# A two-helix minibinder against 7,8-dihydroneopterin aldolase

The target is 7,8-dihydroneopterin aldolase from Chloroflexota: MSTDAISLIGIVVYGYHGARPEERSLGQRFVVDIDLDLDLTEPSTSDELSDTVNYSEVYQVVTDVLHGPSVNLLETLAGAIANTLLSRFLQIEHAHVRIAKPGVAIAGAILKESAVRVTRSKKDINR

The starting design is a 63-residue minibinder: SSEEEEKEYQASKNALKIAAKELHDQAQKYEDSGDEERLAETYKAIAGVVETYKAVVEEHERQ

The site includes a helical patch of the target (Glu22, Ser25 and Leu26), strand residues (Val12, Tyr14, Gln28, Arg29, Val31, Pro102 and Ile110), and loop residues (Arg20, Gly27 and Gly103). The binder's first helix lies across Leu26, Tyr14, Arg29 and Val12, while its second reaches from Pro102 to the helical patch.

All structures and changes in binding described here come from computation, and none has been confirmed by measurement. Each trial is compared with the baseline, the best design up to that point, which changes only when a variant improves on it.

## The helical patch and the strands

Trial 1 combines E37K and Y53W, and the predicted effect on binding is neutral. Binder position 37 has no lasting contact with either side chain. Like the tyrosine it replaces, binder Trp53 rests against target Glu22, Ser25 and Leu26 and hydrogen-bonds to Ser25. The larger ring also reaches target Pro21 and the pose shifts, with no net benefit.

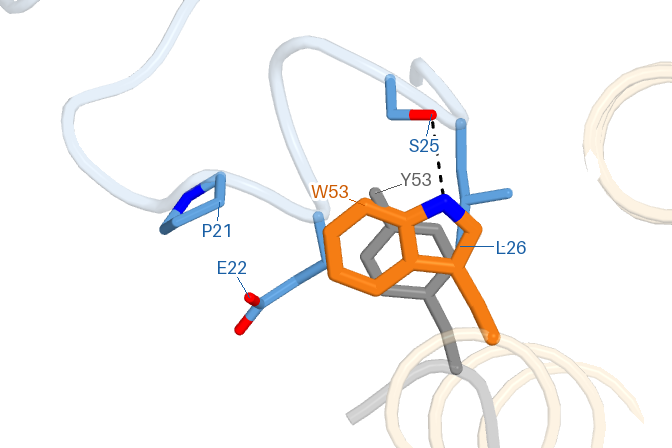
Y53W beside target Pro21, Glu22, Ser25 and Leu26, with the old side chain gray, the new one orange and target residues blue. The close-ups each come from a single predicted structure, whose polar contacts are dashed; the text counts only contacts that most of the models share.

With H24W and Q28F in trial 2, the modelled strength of binding persists. Binder Trp24 keeps the histidine's contacts with target Tyr14, Gln28 and Arg29 and adds Pro102. Binder Phe28 still covers target Val12 and Arg29 but cannot make the glutamine's hydrogen bond to Arg29. Extra packing may offset the lost bond, or neither may matter much.

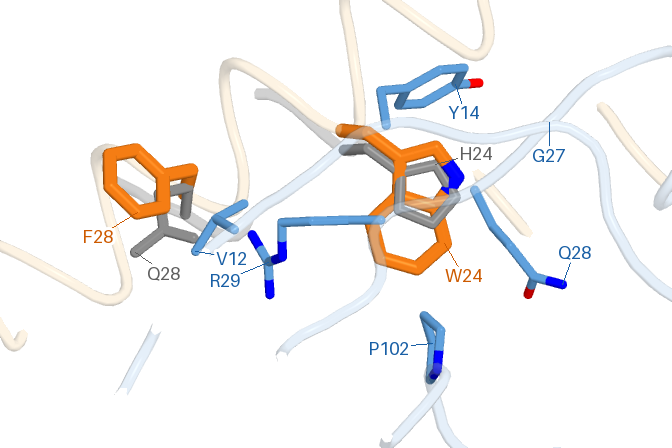
H24W and Q28F among target Val12, Tyr14, Gln28, Arg29 and Pro102.

Trial 3 tests Q28R with Y43M, and the computed verdict is inconsequential. Binder Arg28 touches target Val12 but no longer Arg29, as one might expect of like charges. Binder Met43 takes over the tyrosine's packing against target Pro102 and Val104, suggesting that this contact does not need a ring.

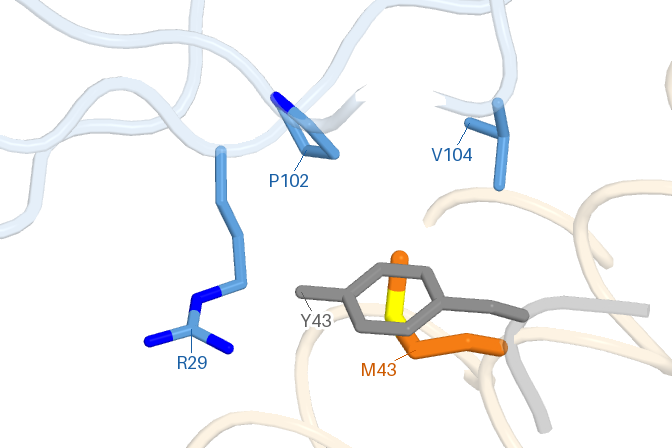
Y43M near target Arg29, Pro102 and Val104.

In trial 4, Y43R and K54R have a strongly detrimental effect on predicted binding. In the baseline, binder Tyr43 lies against target Pro102 and Val104, and binder Lys54 forms a salt bridge with target Glu22. The variant cannot be placed reliably, so there are no new contacts to read. Since K54R preserves the charge, I suspect the new positive charge at 43, near target Arg29, but the pair cannot be separated.

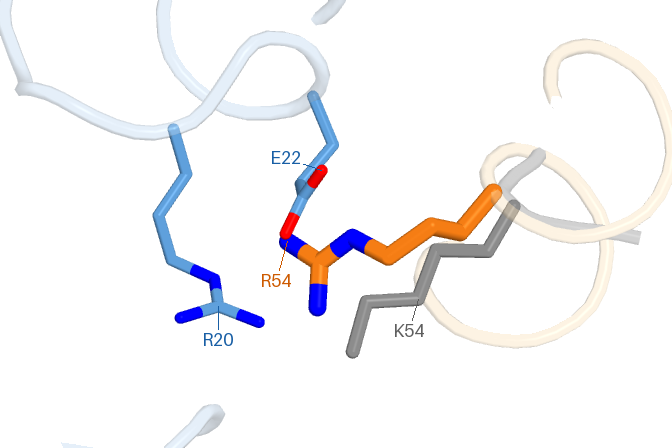
K54R near target Arg20 and Glu22, with the variant laid onto the baseline's pose.

## Around target Tyr14, Leu26 and Arg29

Trial 5 brings E5Q and A20N, and the predicted strength of binding grows. Binder position 5 makes no stable contact before or after. Binder Ala20 only grazes target Tyr14 and Leu26, whereas Asn20 packs against Leu26 and hydrogen-bonds to Tyr14 and to the backbone of Leu26 and Gly27. A short amide, able to both donate and accept, suits these polar groups and is the likely source of the gain. Elsewhere, binder Tyr43 picks up target Ile110, and binder Lys54 loses its salt bridge. Both substitutions enter the baseline.

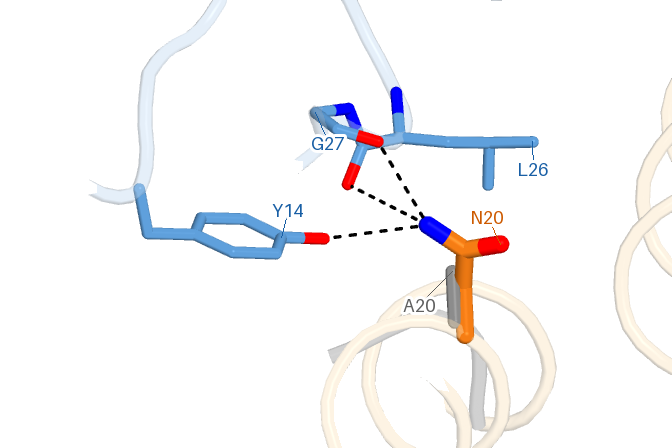
A20N beside target Tyr14, Leu26 and Gly27.

For K17Y with Y53V, trial 6, the modelled verdict is detrimental. Binder Tyr17 lies against target Ser25 and Leu26 just as the lysine does. Binder Val53, however, retains only Leu26, giving up the tyrosine's contact with Glu22 and its packing and hydrogen bond with Ser25. Valine is probably too short to span the patch, and a new salt bridge from binder Glu51 to target Arg20 does not rescue the variant.

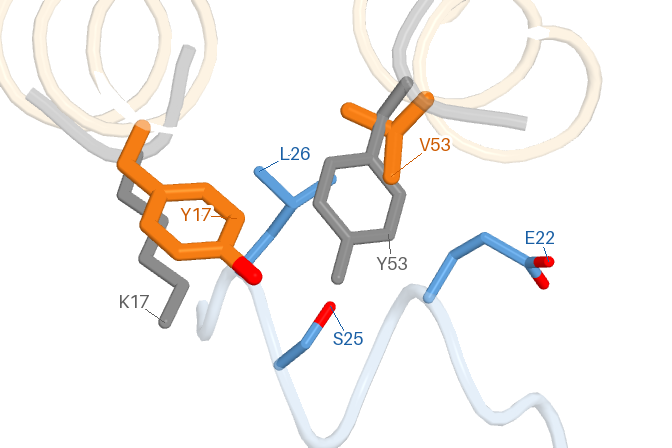
Y53V and K17Y beside target Glu22, Ser25 and Leu26.

The computed effect of Q28W and K44W in trial 7 is severely detrimental. Binder Trp28 sits on target Val12 and abandons the glutamine's contacts with Arg29, while binder Trp44 settles onto target Ile110, which the lysine only brushes. Target Arg29 gains a salt bridge with binder Asp25 but loses the one with binder Glu31 and a hydrogen bond from binder Tyr43. The bulky rings may disturb the polar network around this arginine, though either could be responsible.

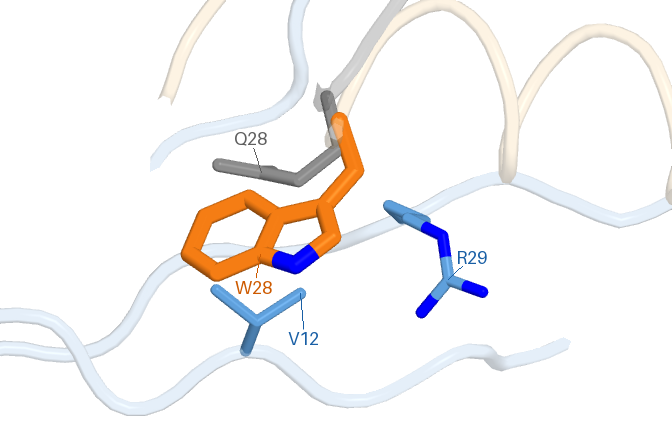
Q28W beside target Val12 and Arg29.

With N20Q and Q28I in trial 8, predicted binding weakens. Binder Gln20 still touches target Leu26 but makes none of the asparagine's hydrogen bonds, presumably because an extra methylene carries the amide out of position. Binder Ile28 packs against target Val12 and Arg29 without the glutamine's hydrogen bond. Binder His24 also loses a backbone hydrogen bond with Arg29, and binder Tyr43 leaves target Gly103 and Ile110. Position 20 is the likelier cause, as trials 2 and 3 tolerate losing the bond at 28.

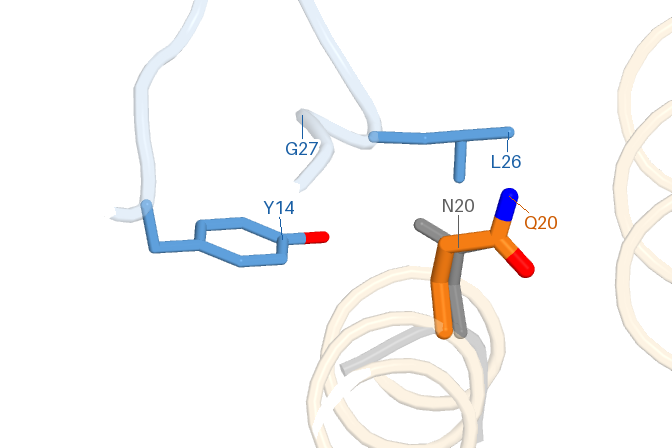
N20Q beside target Tyr14, Leu26 and Gly27.

Trial 9 pairs Q28E with K54N, and the computed verdict is unfavorable. Binder Glu28 lies against target Val12 and Arg29, but it loses the glutamine's hydrogen bond and forms no salt bridge. Binder Asn54 touches target Glu22 as the lysine does. Removing a positive charge beside Glu22 may cost something, although the contacts do not clearly explain the decline.

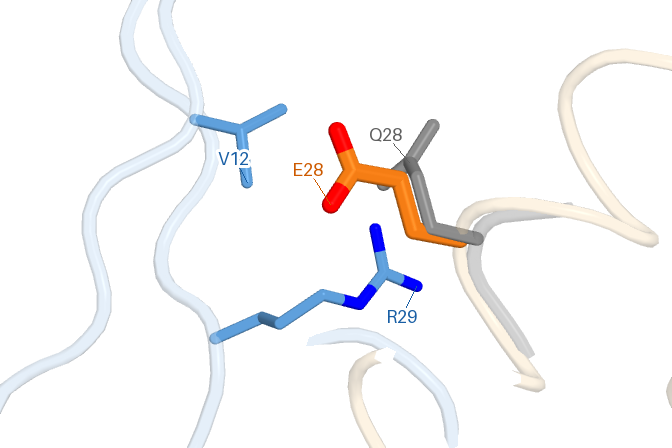
Q28E beside target Val12 and Arg29.

## The second helix and its neighbors

In trial 10, the predicted effect of Y43E and Y53F on binding is favorable. Binder Glu43 turns the tyrosine's hydrogen bond with target Arg29 into a salt bridge, keeping contact with Gly103 while releasing Pro102 and Ile110. Binder Lys44 now packs against Ile110, and binder His24 loses a backbone hydrogen bond with Arg29. Binder Phe53 covers target Glu22, Ser25 and Leu26 without the hydroxyl's bond to Ser25. The new charge pair is the most plausible explanation, though it is not tested alone. Both substitutions are carried forward.

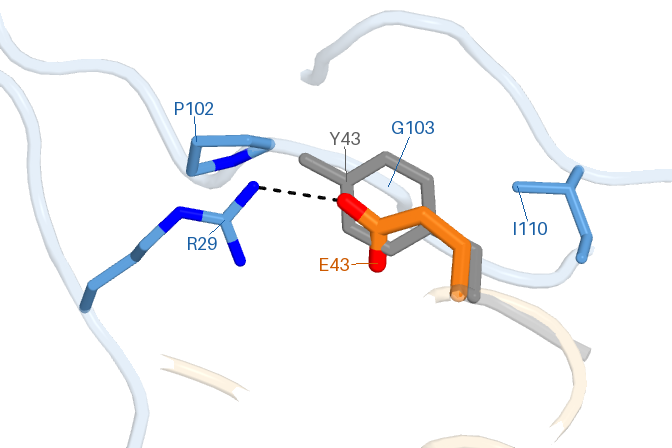
Y43E among target Arg29, Pro102, Gly103 and Ile110.

For N14Q with F53W, trial 11, the expected strength of binding holds. Binder position 14 has no persistent contact either way. Binder Trp53 keeps the phenylalanine's contacts, adds target Pro21 and hydrogen-bonds to Ser25. Binder Lys54 regains its salt bridge and Lys17 trades target Ser25 for Tyr16, while binder Glu43 and Lys44 lose their packing. As in trial 1, the larger ring seems to rearrange contacts without improving the whole.

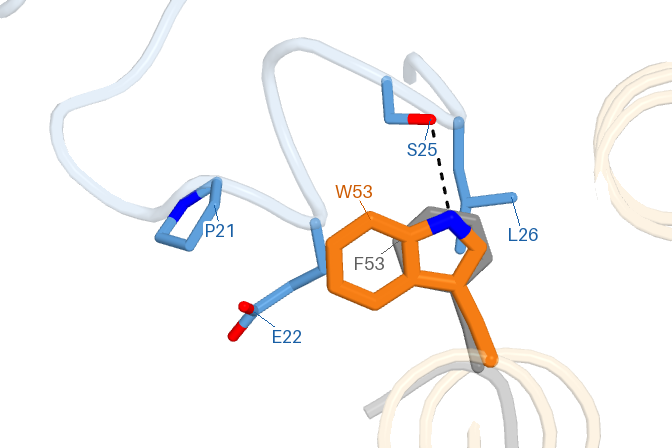
F53W beside target Pro21, Glu22, Ser25 and Leu26.

Trial 12 introduces K17R and F53Y, and the modelled verdict is no real change. Binder Arg17 keeps the lysine's packing and adds hydrogen bonds to the side chain and backbone of target Ser25. Binder Tyr53 restores its own bond to that serine. Such bonds may merely replace ones made with water. The result also hints that Y53F contributes little to the gain in trial 10.

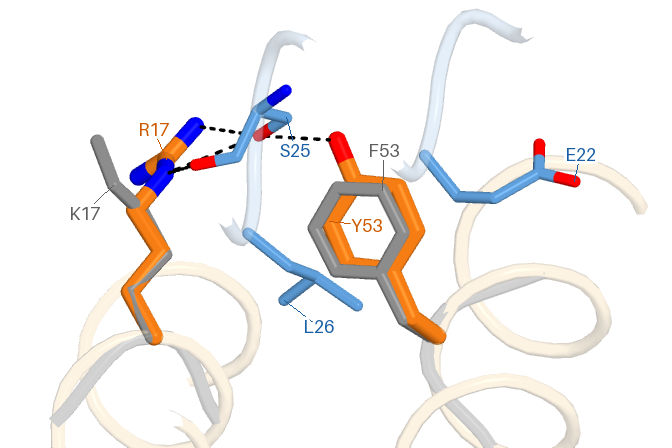
F53Y and K17R beside target Glu22, Ser25 and Leu26.

The effect of F53M and K54L in trial 13 is predicted to be detrimental. Binder Met53 touches only target Leu26, losing Glu22 and Ser25 just as valine does, which suggests that the patch needs the breadth of a ring. Binder Leu54 stays against Glu22 and removes a positive charge from near target Arg20, but it cannot complement the glutamate. Binder Val49 gains contact with Leu26, while binder Lys44 leaves target Ile110.

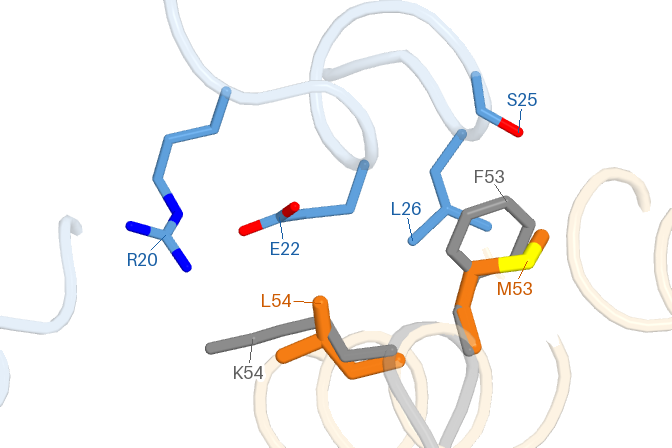
F53M and K54L among target Arg20, Glu22, Ser25 and Leu26.

With E43R and K54E in trial 14, the computed strength of binding shrinks sharply. Binder Arg43 still touches target Gly103 but puts a positive charge where the glutamate pairs with Arg29. Binder Glu54 similarly sets a negative charge beside target Glu22. Binder His24 also loses its hydrogen bonds to Arg29. Repulsion at both positions is the natural reading, and it fits the poor showing of Arg43 in trial 4.

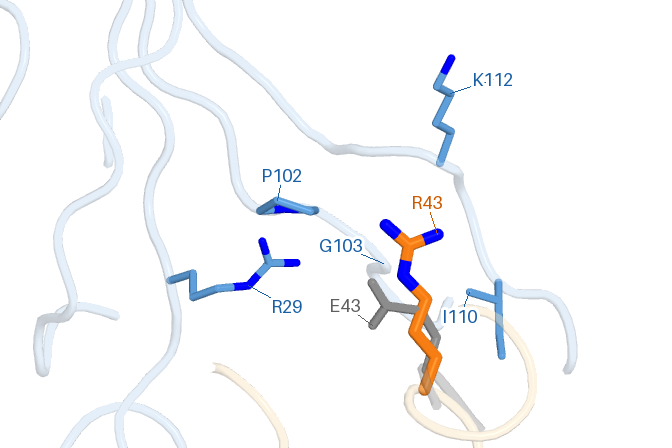
E43R among target Arg29, Pro102, Gly103, Ile110 and Lys112.

## The rim of Arg29 and the Tyr14 side

Trial 15 tests Q28V with L39Q, and the predicted verdict is neutral. Binder Val28 keeps contact with target Val12 but gives up the glutamine's packing and hydrogen bond with Arg29. Binder Leu39 only skims that arginine, and Gln39 makes no regular contact. Binder Glu43 and Lys44 lose their packing too, so these peripheral contacts appear dispensable.

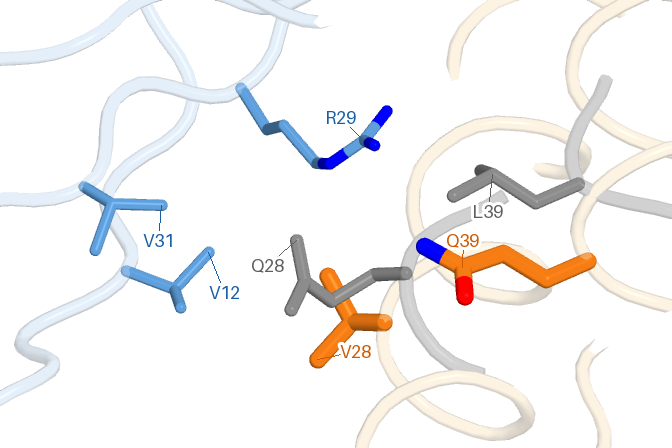
Q28V and L39Q near target Val12, Arg29 and Val31.

In trial 16, N20A and E43Y are strongly detrimental to modelled binding. They remove the side chains that hydrogen-bond to target Tyr14, Leu26 and Gly27 and form the salt bridge with Arg29, and no dependable pose emerges. This variant is simply the starting design plus E5Q, so its poor showing supports A20N as the useful substitution in trial 5.

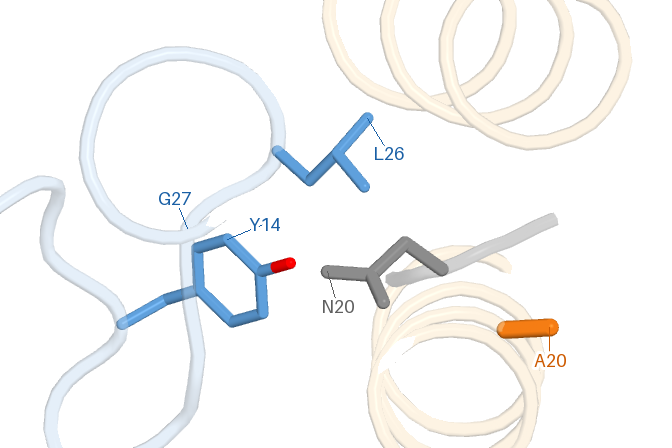
N20A beside target Tyr14, Leu26 and Gly27.

## What the target wants

The best design is that of trial 10, carrying E5Q, A20N, Y43E and Y53F: SSEEQEKEYQASKNALKIANKELHDQAQKYEDSGDEERLAETEKAIAGVVETFKAVVEEHERQ

It is predicted to bind far better than the starting design, and its interface is modelled with confidence.

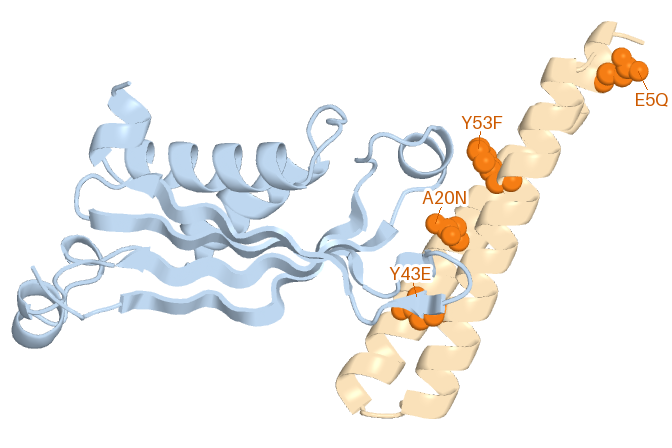
The final complex, with the target pale blue, the binder pale orange and side chains that differ from the start as orange spheres.

The predictions favor asparagine at binder position 20, where it reaches target Tyr14 and the backbone of Leu26 and Gly27; neither alanine nor glutamine makes those bonds. They favor glutamate at 43, opposite target Arg29, and an aromatic ring at 53 across Glu22, Ser25 and Leu26, with phenylalanine, tyrosine and tryptophan about equal. Binder Lys17, Lys21, His24, Gln28, Lys44 and Val50 fill out the interface, and position 28 tolerates several side chains. Lysine is the safest choice at 54, since every variant replacing it fares worse.

Because substitutions come in pairs, individual blame remains an inference. Still, the predictions argue against arginine at 43, glutamate at 54, valine or methionine at 53, and tryptophans at 28 and 44 together.